A nanobody against a bacterial TrmB domain protein

Let's begin with a phenylalanine. It sits on a helix of our target, a bacterial transcription regulator TrmB N-terminal domain-containing protein, just before a short glycine-containing loop, and our starting nanobody gathers hydrophobic side chains around its ring.

Here is the target: MNNDHAKPSMNQEIFKLGFGVETISVYLLCCGLTDQGAVISTKNLLGVWNGKPEALYEGIKILEERNILLKIISDLEDKSVYKLTDIKSWKP

And here is the starting nanobody: QVQLVESGGGLVQAGGSLRLSCAASGSTSGIYLMGWYRQAPGKQRELVAVIFLGIMTFYADSVEGRSTISSDNAKNTVYLQLSSLKPEDTAVYYCNARTDSSESPGYAIDYWGQGTQVTVSS

Folding the sequences together gives this model.
């Protein structure tokens, strides 16, 4: 999807939710994938993640719990697909 | 424990500039986010600018183009240069630093300074 004037998908409210460094990093990677027109999938995230996989999975879990990520396809354990949600759905 | 000391606030005429500084001391090795928030009377505290991992910067729309956050990566000090100041920039400006929480994985501990008053006269 192309944003008007190439506006990034990142919302600065992410910095107000008290997240640790790895959770914020997962969010920023999801934004990057979206901005490039790529699918936010566990596979794509693992391909760009340079930390321990467990920290990636924890970050995804936290973002789901706060309605920042929404799982839209759950075909296999490690092939889940997500989308970023609108700020209005985020749980503060 | 992290202690934050702000400086650089004061009274300035509209159109003027200020440079705010915040020095972090104590257990600073785990700080991954520093920045500035502000609170005007009767309003909620709002983000002004943050610097993530000492290099990635983000700005509120209200100060975009009129502010620059920078850091000395080795000194745990951040700076906020504000220019083209408007009366609506009048607020207490708070420095924030963030570390990971060992008790709540994936969450953080925020540290705050005492705040420095910025007053912009018309």
């Amino acid at each position: 999807m192309n944003n008007d004037h190439a506006k990034p998908s990142m919302n600065q409210e992410i910095f107000k939710l008290g997240f640790g460094v790895e959770t914020i990093s997962v969010y920023l990677l999801c934004c990057g994938l979206t901005d490039q027109g790529a699918v936010i999938s566990t596979k794509n995230l693992l391909g760009v993640w340079n930390g321990k996989p467990e920290a990636l999975y924890e970050g995804i879990k936290i973002l789901e719990e706060r309605n920042i990520l929404l799982k839209i396809i759950s075909d296999l354990e490690d092939k889940s697909v997500y989308k970023l949600t609108d700020i209005k759905s985020w749980k503060p | 424990q992290v202690q934050l000391v702000e400086s650089g606030g004061g009274l300035v005429q509209a159109g003027g500039s200020l440079r705010l500084s915040c020095a972090a001391s104590g257990s600073t090795s785990g700080i991954y986010l520093m920045g500035w928030y502000r609170q005007a009377p009767g309003k909620q505290r709002e983000l002004v600018a943050v610097i993530f991992l000492g290099i990635m910067t983000f700005y509120a729309d209200s100060v975009e183009g009129r502010s620059t956050i920078s850091s000395d990566n080795a000194k745990n000090t951040v700076y906020l240069q504000l220019s083209s100041l408007k009366p609506e920039d009048t607020a207490v400006y708070y420095c924030n630093a963030r570390t990971d929480s060992s008790e709540s994985p994936g969450y953080a501990i925020d540290y705050w300074g005492q705040g420095t008053q910025v007053t912009v006269s018309s």

Every structure and outcome here is computed, so the verdicts describe how good an interface looks in prediction, and no experiment supports them. Numbering runs sequentially along each chain, with no antibody scheme.

That phenylalanine is the target's F15. The loop, G18 to G20, leads into a helix carrying V21, I24 and L28. Each variant is built on the current lead, the best design so far, and compared with it.

We start with F52D, in the binder's CDR2, where the ring lies against target V21, I24 and L28. The variant comes out far behind in the prediction, with no reliable placement on the target. Presumably a small, charged side chain cannot cover that hydrophobic patch and is costly to bury there.

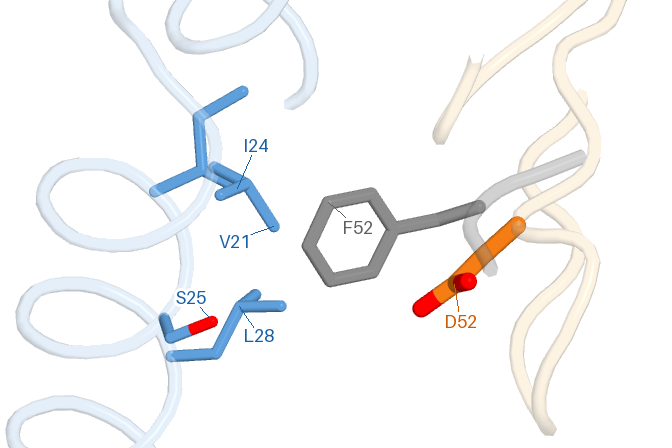
F52D laid onto the earlier design's pose, with the old side chain gray, the new one orange, and target V21, I24, S25 and L28 blue. Only one of the repeated predictions is pictured each time, with dashes for its possible hydrogen bonds; the text counts only contacts that most of the models share.

Next is R98Q, in CDR3, where the arginine hydrogen-bonds to the backbone of target F15. This one comes out ahead and becomes the current lead. Glutamine keeps the bond, binder A108 now rests against target G18, and a backbone bond to target Q12 passes from binder A60 to Y59. A shorter, neutral side chain may do the same job while letting its neighbors settle closer.

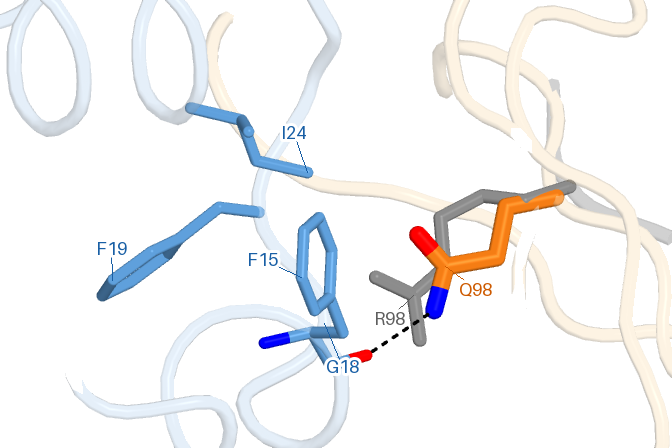
R98Q beside target F15, G18, F19 and I24.

Now take a pair, F58Y/A108H. In CDR2, F58 touches target M10, F15 and L28, while A108 in CDR3 sits against target G18 and bonds to it backbone to backbone. The prediction puts the pair far behind and finds no convincing complex. A hydroxyl may be unwelcome among hydrophobic groups, or histidine may crowd the target loop; we can't separate the two.

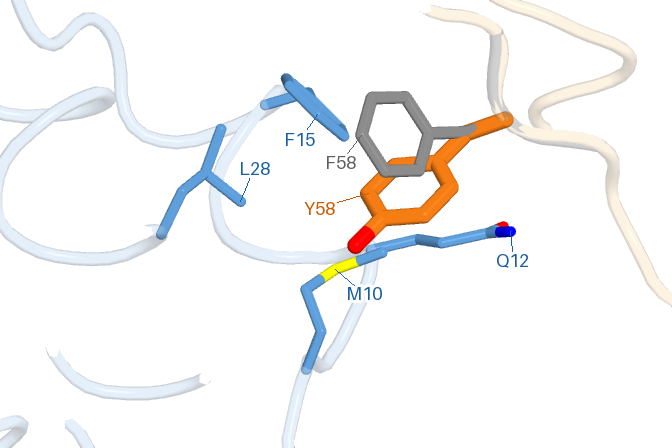
F58Y laid onto the earlier design's pose, with target M10, Q12, F15 and L28.

What about D100V? This CDR3 aspartate hydrogen-bonds to the backbone of target V21, but also lies near the like charge of target E22. Valine comes out behind. It only grazes V21, which suggests that the bond is worth more than any relief from repulsion.

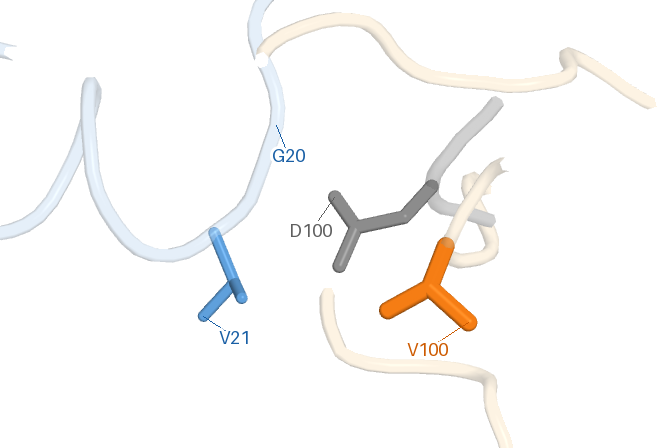
D100V with target G20 and V21.

Y32M/Y107I replaces two tyrosines. Y32, in CDR1, bonds to the backbone of target F19 and covers G20 and V21, while Y107, in CDR3, leans on target F19 and I62. Together the substitutions come out far behind, leaving the binder's position uncertain. Flat rings may fit around this loop better than flexible or branched chains, though either substitution could be responsible.

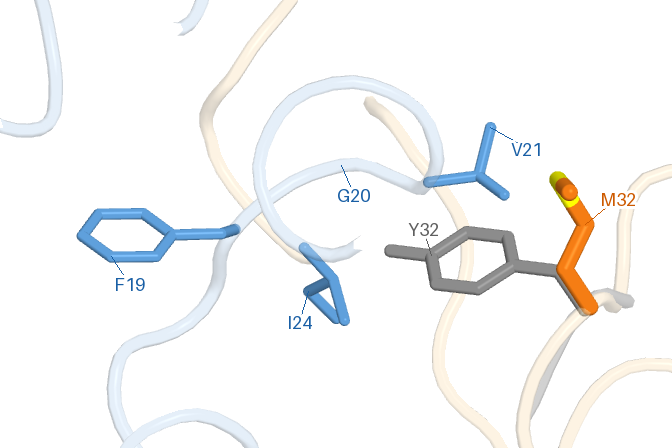
Y32M laid onto the earlier design's pose, with target F19, G20, V21 and I24.

With L33G/F58I we return to target F15. Binder L33, in CDR1, touches that ring, and F58 touches it along with target M10 and L28. This variant lands far behind in the prediction, and there is no trustworthy pose to inspect. Both substitutions remove hydrophobic surface around F15, a plausible cause, but their shares are unknown.

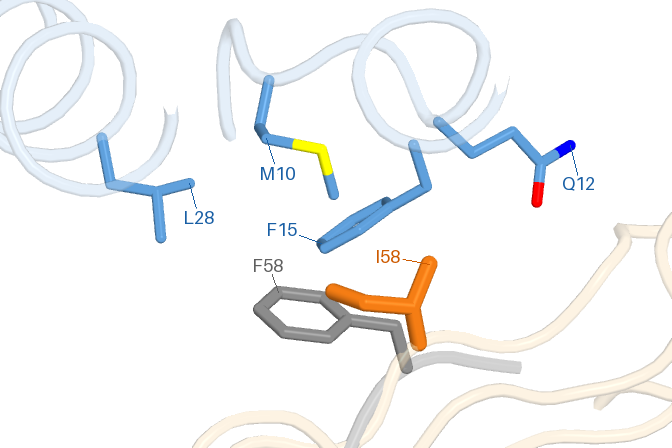
F58I with target M10, Q12, F15 and L28.

G30S changes a CDR1 glycine that has no lasting contact with the target. It comes out behind. Serine makes no lasting contact either, so the contacts don't explain the result; perhaps the loop favors a shape that glycine adopts more easily.

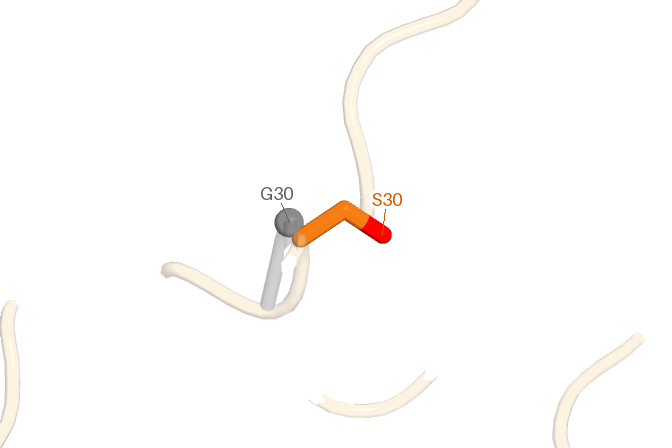
G30S, with no target residue near enough to draw.

Then comes L33R, a single substitution of the leucine that meets target F15. Arginine comes out far behind, without a dependable binding pose. The likely trouble is a long, charged side chain in a space suited to a compact hydrophobic one.

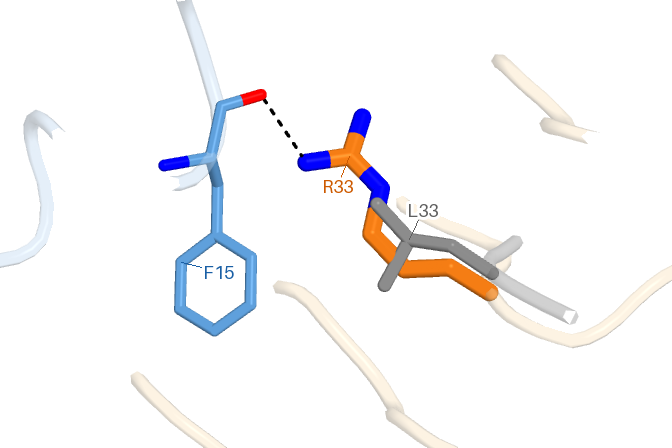
L33R next to target F15.

G106Q alters a CDR3 glycine whose backbone hydrogen-bonds to the backbone of target G20 and to T23. The prediction comes out about level, so we keep glycine. Glutamine retains the G20 bond and reaches target I62, but the T23 bond goes, as does binder Y107's contact with target F19. Gain and losses seem to cancel.

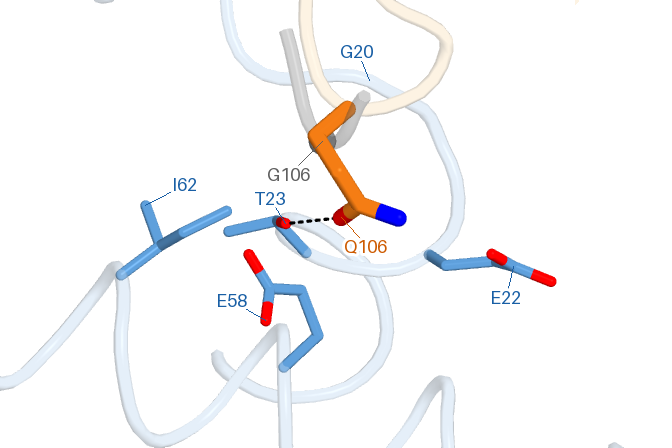
G106Q among target G20, E22, T23, E58 and I62.

In CDR2, L53E replaces a leucine that just brushes target V21. The variant comes out far behind and cannot be placed with confidence. So light a contact hardly explains so large a drop, although a new negative charge beside the hydrophobic patch may be poorly tolerated.

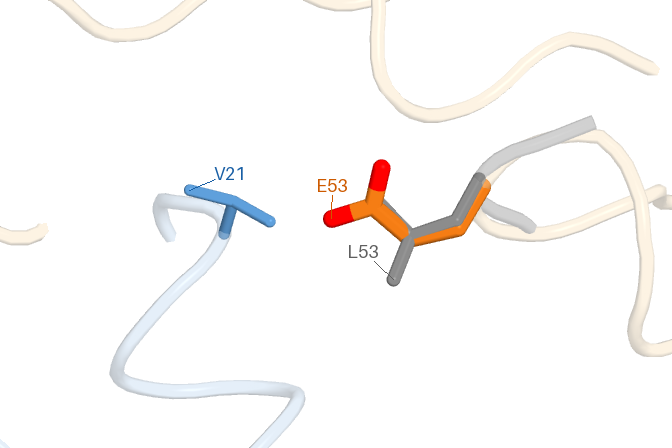
L53E near target V21.

Now consider Y32F, which removes the hydroxyl from the tyrosine that covers target G20 and V21 and bonds to the F19 backbone. Phenylalanine comes out ahead in the prediction, making R98Q/Y32F the current lead. The bond is gone, but the ring keeps its contacts. Binder L53 and D100 now press against V21, while A108 loses its packing on target G18. It appears that a snug fit around V21 matters more than that hydrogen bond.

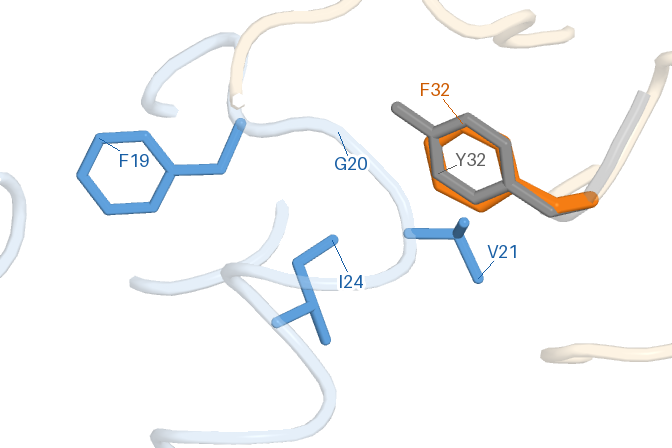
Y32F with target F19, G20, V21 and I24.

E103R reverses the charge of a CDR3 residue that doesn't consistently touch the target. The result is roughly a tie, and glutamate stays. Arginine finds no regular partner either, so charge here probably matters little.

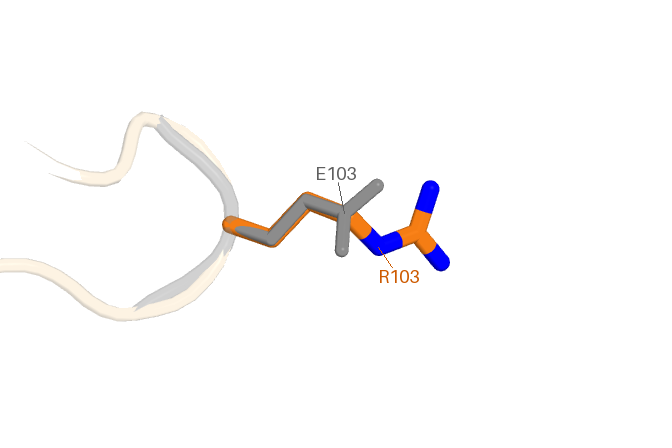
E103R, with no target residue within drawing range.

Further along CDR3, D110Q replaces an aspartate that skims target G18. This variant comes out about even with the current lead and is not carried forward. Glutamine makes only glancing contact with target K16 and G18, apparently too little to matter.

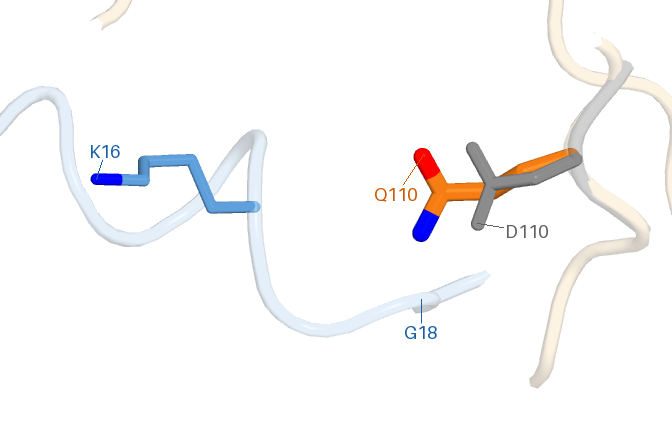
D110Q with target K16 and G18.

D100A revisits the aspartate that now both rests on target V21 and bonds to its backbone. In the prediction, alanine comes out behind. It holds no stable contact with the target. Valine and alanine both give up the hydrogen bond, which points to that bond as aspartate's likely contribution.

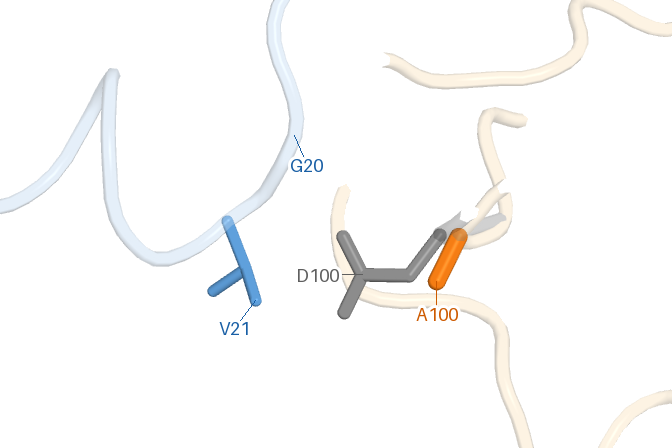
D100A with target G20 and V21.

F52T takes us back to the ring lying across target V21, I24 and L28. Threonine comes out far behind, and no credible complex emerges. It is neutral, so charge alone cannot account for both results at this position. The common factor seems to be the loss of a large hydrophobic ring.

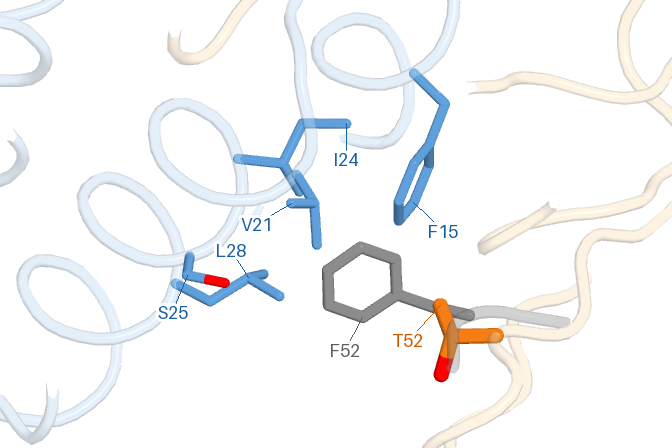
F52T laid onto the earlier design's pose, with target F15, V21, I24, S25 and L28.

S102P/D110K combines two CDR3 substitutions, at a serine with no regular target contact and at the aspartate that skims target G18. The pair comes out ahead in the prediction and joins the current lead. K110 hydrogen-bonds to the backbone of target K16, binder framework residue L47 gains contact with K16, and P102 still has no steady partner. Lysine's reach may supply a bond that glutamine does not, and proline may stiffen the loop, but neither is tested alone, so the credit stays with the pair.

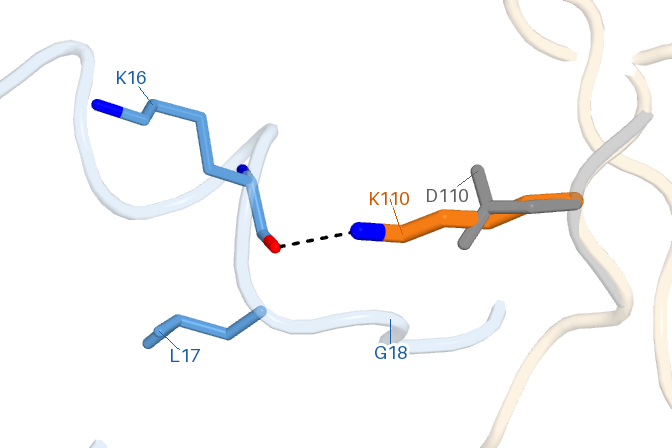
D110K with target K16, L17 and G18.

That makes Y32F/R98Q/S102P/D110K our best design overall. It comes out far ahead of the start in the prediction, with a confidently modelled interface.

Here is its sequence: QVQLVESGGGLVQAGGSLRLSCAASGSTSGIFLMGWYRQAPGKQRELVAVIFLGIMTFYADSVEGRSTISSDNAKNTVYLQLSSLKPEDTAVYYCNAQTDSPESPGYAIKYWGQGTQVTVSS

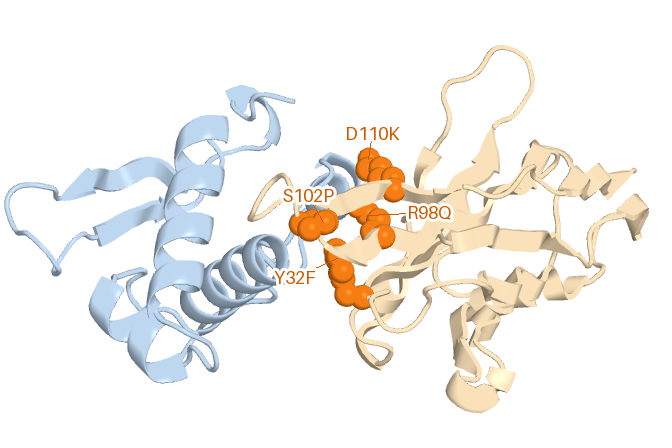
The whole final complex, with the target pale blue, the binder pale orange, and side chains that differ from the start as orange spheres.

So what does this target want from a binder? The predictions favor a broad hydrophobic cover for target F15 and the neighboring V21, I24 and L28. On the binder, that means a large ring at 52, leucine at 33, and probably phenylalanine at 58, with V50 alongside. Over target G20 and V21, they prefer phenylalanine to tyrosine at binder position 32, while binder Y107, changed only in a pair, covers target F19 and I62.

Around that core, they favor hydrogen bonds to the target's backbone: binder D100 to V21, the backbones of G106 and A108 to G20 and G18, and K110, introduced together with P102, to K16. At binder position 98 they prefer glutamine to arginine, although its bond to F15 is not among the final contacts.

And they advise against shrinking binder F52, putting arginine at 33 or glutamate at 53, trading D100 for a small hydrophobic residue, or assuming that a residue like G30 is free to change just because it doesn't touch the target.